# A nanobody against a helical face of elongation factor Ts

A phenylalanine sits on a helix of the target, offering an aromatic ring in a site that also holds methionine, alanine and charged side chains. The target is elongation factor Ts from the Bacteroidota/Chlorobiota group, possibly a single domain of it, and the binder is a nanobody. All structures and binding outcomes here are computed, and none comes from an experiment.

Target sequence: MHPGNKLASLVGFNLSSVDNIEDIGKNIAMQIAAMNPLGLNEADITQDIIDKEVEIGKDLARQEGKPEEMLEKIAMGRLKKFFKENTLINQTYIKDSKKTVMQYLKDANTDLRIGSFKRVSLG

Starting nanobody: QVQLQESGGGLVQAGGSLRLSCAASGRTDSLKVMGWFRQAPGKEREFVAAVYLNIDYTYNADSVKGRFTISRDNAKNTVSLQMNSLKPEDTAVYYCAASRGLQVRAPSFAYWGQGTQVTVSS

Co-folded model of the target and the binder:
Amino acid sequence: MHPGNKLASLVGFNLSSVDNIEDIGKNIAMQIAAMNPLGLNEADITQDIIDKEVEIGKDLARQEGKPEEMLEKIAMGRLKKFFKENTLINQTYIKDSKKTVMQYLKDANTDLRIGSFKRVSLG
Amino acid sequence: QVQLQESGGGLVQAGGSLRLSCAASGRTDSLKVMGWFRQAPGKEREFVAAVYLNIDYTYNADSVKGRFTISRDNAKNTVSLQMNSLKPEDTAVYYCAASRGLQVRAPSFAYWGQGTQVTVSS
């Protein structure tokens, strides 16, 4: 949570009758507040954001002295990390670093999925 | 400019497996993503899986994760979808799609195959 701001997180699931769904929801909301994912999965990341991340990766590789012909490949490799860090289901779960958020959900119920989420400043 | 041809569809019993293949021809050198979508009768077309062709990164829909694996074959213009532990709910026409961009939502795909039927019986 940033100094001077209050944050709230909401999460919706595809199922309502899963055991401990309220605790699961609280844990996922905590994940969202702490890790600030840009979207649920890779499909939620817009082309504009992807293009900017690729250009940043090229610029960084260029500053490191990498050959111009390798820049795109290096930048695309960095995109894998970008997806892992910035999409909710791929993030490392903060309460158990051996799991992703996806694995945490599947451990609770193999059919459980996040339908939507929001992260909101309460000002 | 790019033609996509699916193969490998058919009838299979629940719990069984199928492997779909998609061959791309034409001007394929700038393709960045290839993937699979499916459409069941009366439902909207839905994303199944995609592979980023210039890196070893794949993305699967949550509903098929752990059961389906998309991969590139040794032929550089071919992708496959290995479908294991098939369920009647997987019954659909499966479409191969390709894009010159990196976004994986359906509108981002400019090239589509004609589709191949997969039927999973109980």

Numbering is sequential along each chain, with no antibody scheme applied. In the starting model, CDR2 reaches from the target's Asn41 and Glu42 to the helix bearing Met76, Lys80 and Phe83. CDR3 lies along the target from Ala43 to Ile50. Each mutant is made from the running best, initially this nanobody, and compared with it.

## 1. Tyr59→Arg

Tyr59→Arg in CDR2 is computed to be strongly unfavorable. The tyrosine hydrogen-bonds to the target's Asn41 and lies against Asn41, Glu42 and Ala43, whereas the mutant cannot be placed reliably. Arginine might seem suited to a nearby glutamate, but its flexible chain is probably a poor substitute for a flat ring.

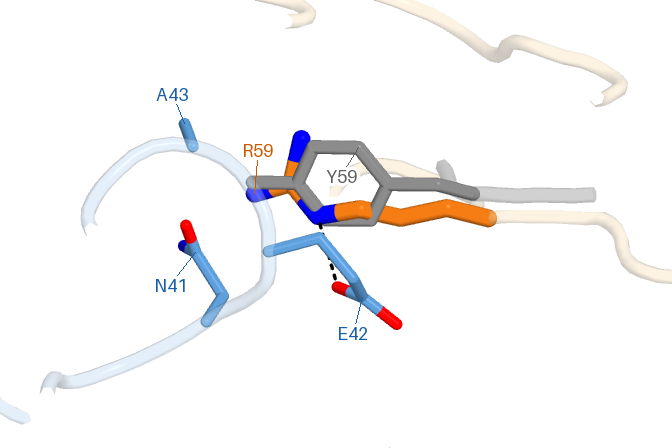
Tyr59→Arg beside Asn41, Glu42 and Ala43, with the old side chain gray, the new one orange and the target's residues blue. Dashes in these pictures mark polar contacts in a single prediction; only those that persist from model to model count as bonds in the text.

## 2. Arg105→Leu

In CDR3, Arg105→Leu is computed to be highly unfavorable. Arginine forms a salt bridge with the target's Asp44, rests on Ala43 and hydrogen-bonds to its backbone. The mutant has no dependable binding geometry, which suggests that a short, uncharged hydrocarbon is ill suited to this acidic spot.

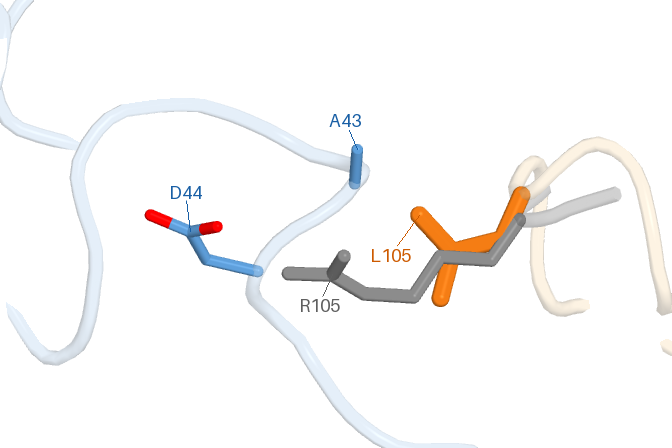
Arg105→Leu next to the target's Ala43 and Asp44.

## 3. Asp56→Gly

The CDR2 replacement Asp56→Gly is computed to be unfavorable. Aspartate only grazes the target's Lys80, so direct contacts hardly explain why the mutant's placement becomes uncertain. Glycine may loosen the backbone between the binder's Ile55 and Tyr57, which do engage the target.

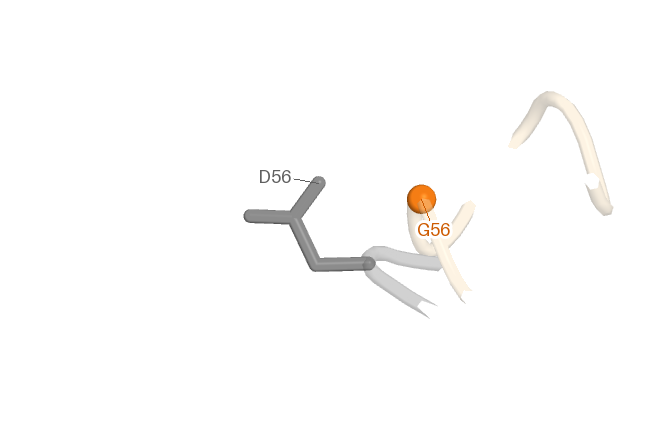
Asp56→Gly, with no target residue near enough to be drawn.

## 4. Tyr57→Phe

Tyr57→Phe removes just a hydroxyl from CDR2 and is computed to be very unfavorable. The tyrosine nestles among the target's Glu42, Lys80 and Phe83 and hydrogen-bonds to Glu42. No convincing complex emerges with phenylalanine. Since the ring is retained, the missing bond to the glutamate is the likeliest cause.

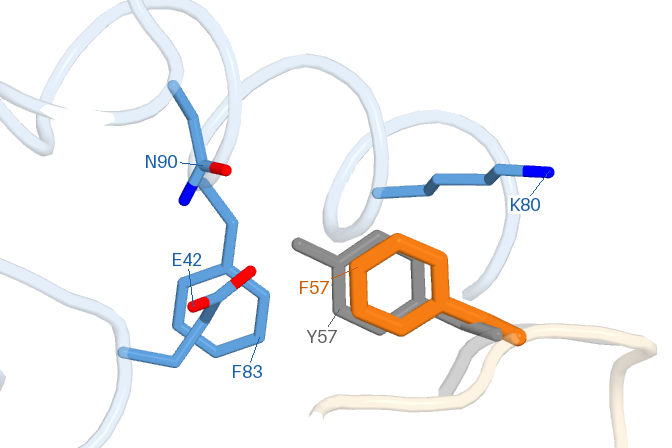
Tyr57→Phe among the target's Glu42, Lys80, Phe83 and Asn90.

## 5. Arg105→Tyr

With Arg105→Tyr in CDR3, the computed effect is strongly unfavorable. Arginine engages the target's Ala43 backbone and Asp44 carboxylate, while the mutant's contacts cannot be assigned with confidence. Tyrosine can donate a hydrogen bond, yet it fares badly as leucine did, pointing to a need for charge or flexibility.

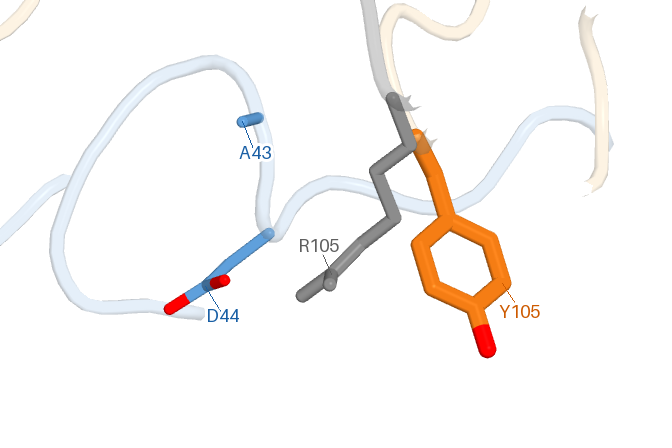
Arg105→Tyr with the target's Ala43 and Asp44.

## 6. Leu102→Glu

Leu102→Glu in CDR3 is computed to be unfavorable by a wide margin. The leucine side chain lies against the target's Ile50 and Met76, and its backbone hydrogen-bonds to Gln47. The mutant finds no reliable position, plausibly because a carboxylate would shed water on this greasy patch and gain little in return.

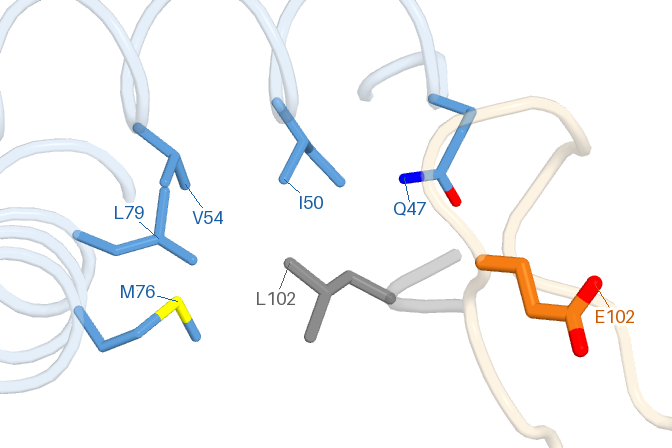
Leu102→Glu, overlaid on the earlier design's pose, near the target's Gln47, Ile50, Met76 and Leu79.

## 7. Ile55→Leu

Ile55→Leu in CDR2 is computed to be essentially neutral, and the running best keeps isoleucine. That residue touches the target's Met76 and Lys80, while leucine retains the Met76 contact alone. Hydrophobic cover for the methionine seems to matter more than the exact branching or the contact with the lysine.

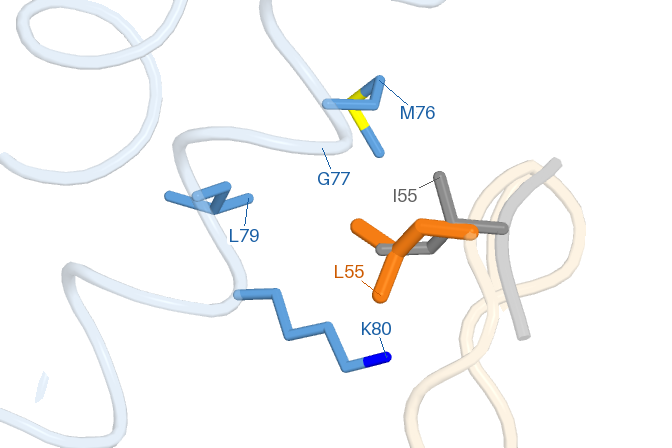
Ile55→Leu alongside the target's Met76, Gly77, Leu79 and Lys80.

## 8. Val104→Leu

Lengthening a CDR3 side chain by Val104→Leu is computed to be highly unfavorable. Valine sits against the target's Ala43, and with leucine the complex becomes uncertain. Both side chains are hydrophobic, so shape is the probable issue: alanine allows a close approach, which a longer partner could obstruct.

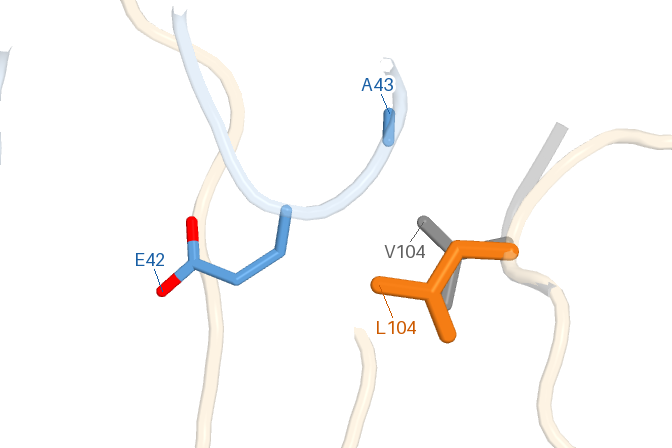
Val104→Leu facing the target's Glu42 and Ala43.

## 9. Gln103→Ile

For Gln103→Ile in CDR3, the computed outcome is very unfavorable. Glutamine hydrogen-bonds to the target's backbone at Ala43 and Ile45 and runs along Thr46 and Gln47, with its own backbone bonded to Gln47. The mutant yields no trustworthy arrangement. Isoleucine is nonpolar and branches near the main chain, and either feature could disturb this polar fit.

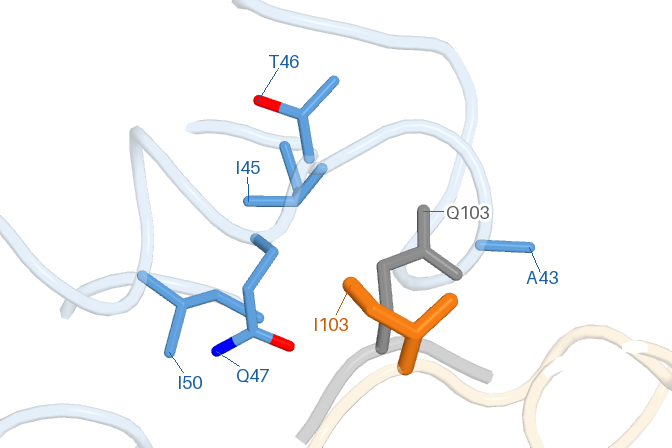
Gln103→Ile by the target's Ala43, Ile45, Thr46 and Gln47.

## 10. Arg105→Lys

Arg105→Lys in CDR3 is computed to make little difference, so arginine stays. Lysine still rests on the target's Ala43 but loses the hydrogen bond there and the salt bridge to Asp44. The binder's Gln103 also gives up its bonds to the target's Ala43 and Ile45 backbone.

These particular bonds therefore look dispensable. Set beside leucine and tyrosine, lysine suggests that a long, positively charged side chain is enough, even without a direct ion pair.

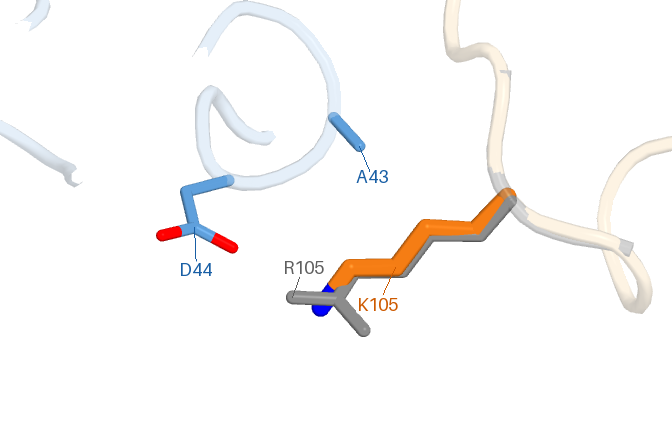
Arg105→Lys near the target's Ala43 and Asp44.

## 11. Tyr57→Trp

Enlarging a CDR2 ring by Tyr57→Trp is computed to be strongly unfavorable. Tyrosine's fit against the target's Glu42, Lys80 and Phe83 gives way to a poorly defined complex. Tryptophan has a hydrogen-bond donor, but in a different place on a bulkier ring. Together with the phenylalanine result, this argues for a hydroxyl precisely aimed at Glu42.

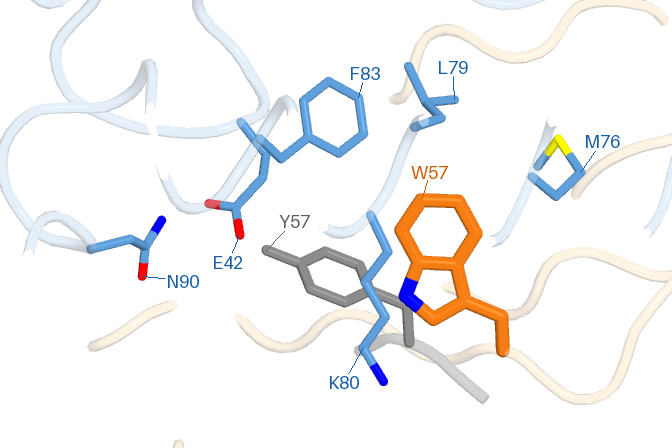
Tyr57→Trp amid the target's Glu42, Met76, Lys80 and Phe83.

## 12. Ile55→Arg

Ile55→Arg in CDR2 is computed to be heavily unfavorable. Isoleucine contacts the target's Met76 and Lys80, and the mutant cannot be positioned with any assurance. Arginine probably covers the methionine poorly, and it also brings positive charge toward the lysine.

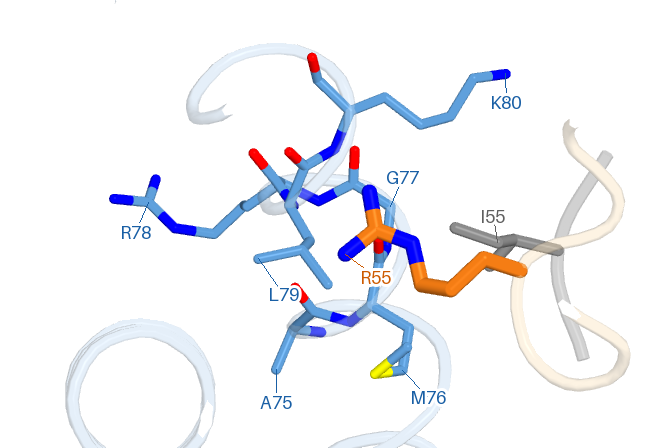
Ile55→Arg, superimposed on the earlier design's pose, beside the target's Ala75 through Lys80.

## 13. Gln103→Glu

Gln103→Glu in CDR3 is computed to be favorable, and this mutant becomes the running best. Glutamate keeps the contact with the target's Thr46 and the backbone hydrogen bond to Gln47. It loses glutamine's packing against Gln47 and its bonds to the target's Ala43 and Ile45 backbone.

Those losses do not explain a gain. Unlike isoleucine, glutamate preserves glutamine's shape and polarity, and its charge may suit the start of the target's helix around Gln47, where backbone NH groups would be exposed.

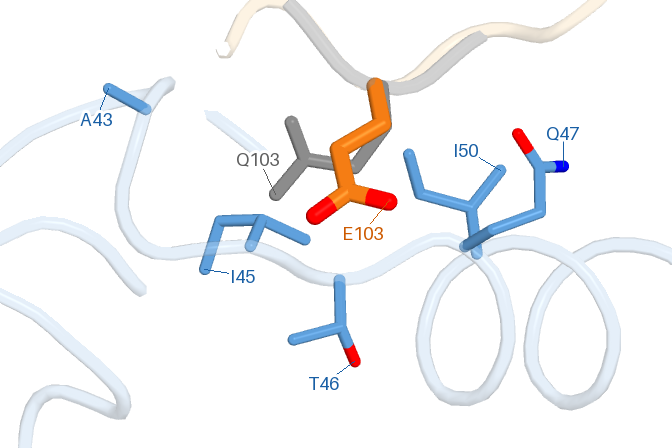
Gln103→Glu with the target's Ala43, Ile45, Thr46 and Gln47.

## 14. Ile55→Glu

Made in the design carrying Glu103, Ile55→Glu in CDR2 is computed to be very unfavorable. Isoleucine meets the target's Met76 and Lys80. Glutamate could in principle pair with that lysine, but no reliable complex results. With either charge penalized and leucine tolerated, this position appears to need a hydrophobic side chain.

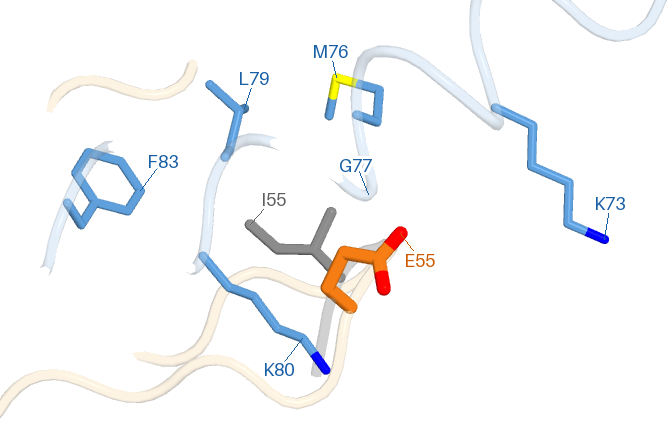
Ile55→Glu, laid over the earlier design's pose, near the target's Lys73, Met76, Lys80 and Phe83.

## 15. Gly101→Lys

Adding a side chain to CDR3 by Gly101→Lys is computed to be favorable, and Lys101 joins Glu103 in the running best. Glycine and lysine alike only brush the target's Gln47, so the contacts leave the gain unexplained. Replacing glycine might restrain the loop, or the charge might act at longer range.

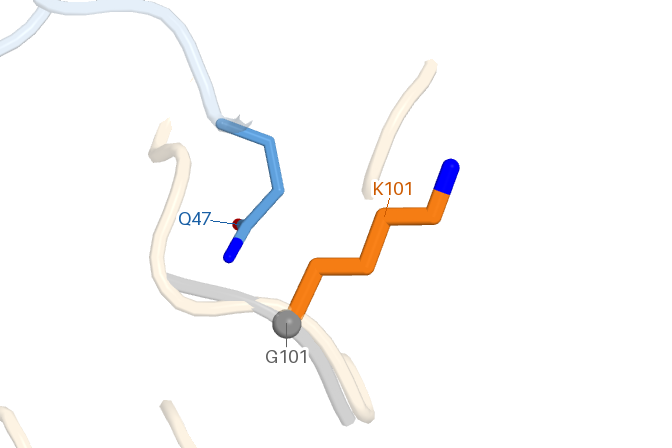
Gly101→Lys next to the target's Gln47.

## 16. Tyr52→Trp

Tyr52→Trp in CDR2 is computed to be strongly favorable and is carried forward with Lys101 and Glu103. Tyrosine leans on the target's Phe83, and tryptophan keeps that contact while also reaching Glu42. The broader ring probably fills the space between them more fully. Unlike the binder's Tyr57, this tyrosine has no hydrogen bond to the target to lose.

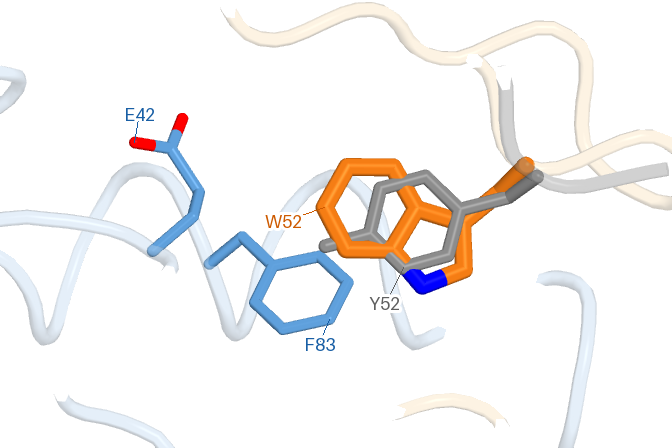
Tyr52→Trp beside the target's Glu42 and Phe83.

## 17. Leu102→Asp

Leu102→Asp in CDR3 is computed to be highly unfavorable, leaving the running best unchanged. Leucine covers the target's Ile50 and Met76 and bonds through its backbone to Gln47, whereas the mutant's placement is unresolved. Aspartate could still offer that backbone bond, so, as with glutamate, the likely cost is putting charge where hydrocarbon fits.

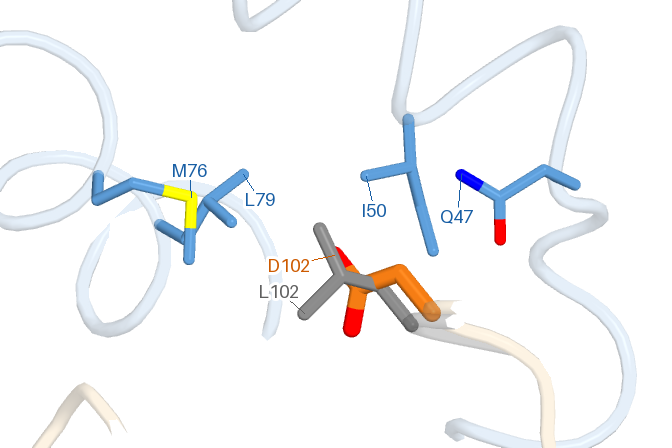
Leu102→Asp, set on the earlier design's pose, by the target's Gln47, Ile50, Met76 and Leu79.

## The final design

The best design overall combines Tyr52→Trp, Gly101→Lys and Gln103→Glu. It is computed to be far more favorable than the starting nanobody, and its interface is predicted with confidence.

Final sequence: QVQLQESGGGLVQAGGSLRLSCAASGRTDSLKVMGWFRQAPGKEREFVAAVWLNIDYTYNADSVKGRFTISRDNAKNTVSLQMNSLKPEDTAVYYCAASRKLEVRAPSFAYWGQGTQVTVSS

In this model, the binder's Glu103 lies against the target's Thr46 and Gln47 and also hydrogen-bonds to the Gln47 backbone, consistent with a carboxylate capping the helix. The binder's Tyr57 now reaches the target's Lys84 as well. From the framework, Asp62 and Lys65 touch the target's Arg113 and Met102, respectively, though no mutant tests their importance.

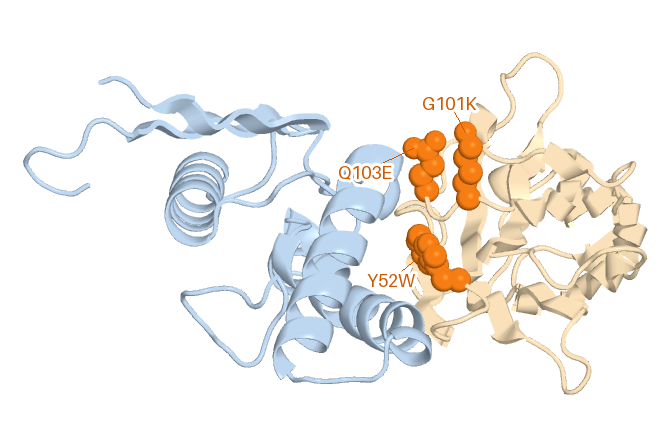
The whole final complex, with the target pale blue, the binder pale orange and the side chains that differ from the start as orange spheres.

## What this target wants from a binder

The predictions favor an aromatic CDR2 over the target's Glu42 and Phe83. On the binder, that means a broad tryptophan at 52, a tyrosine at 57 to hydrogen-bond to the target's Glu42, and a tyrosine at 59 to engage its Asn41. Around the target's Met76 and Ile50, they favor aliphatic partners: isoleucine or leucine at binder position 55, and leucine at 102.

Along the rest of CDR3, the predicted preferences are lysine over glycine at 101, glutamate at 103, a compact valine at 104, and arginine or lysine at 105. The basis for 101 and 105 is least clear, since neither is among the final model's main contacts.

The predictions disfavor charge at binder position 55, acids at 102, isoleucine at 103, extra length at 104, and leucine or tyrosine at 105. They also weigh against glycine at 56 and arginine at 59. Even aromatic exchanges depend on their setting: tryptophan is favored at 52, where the ring provides packing, while neither it nor phenylalanine stands in for the hydrogen-bonded tyrosine at 57.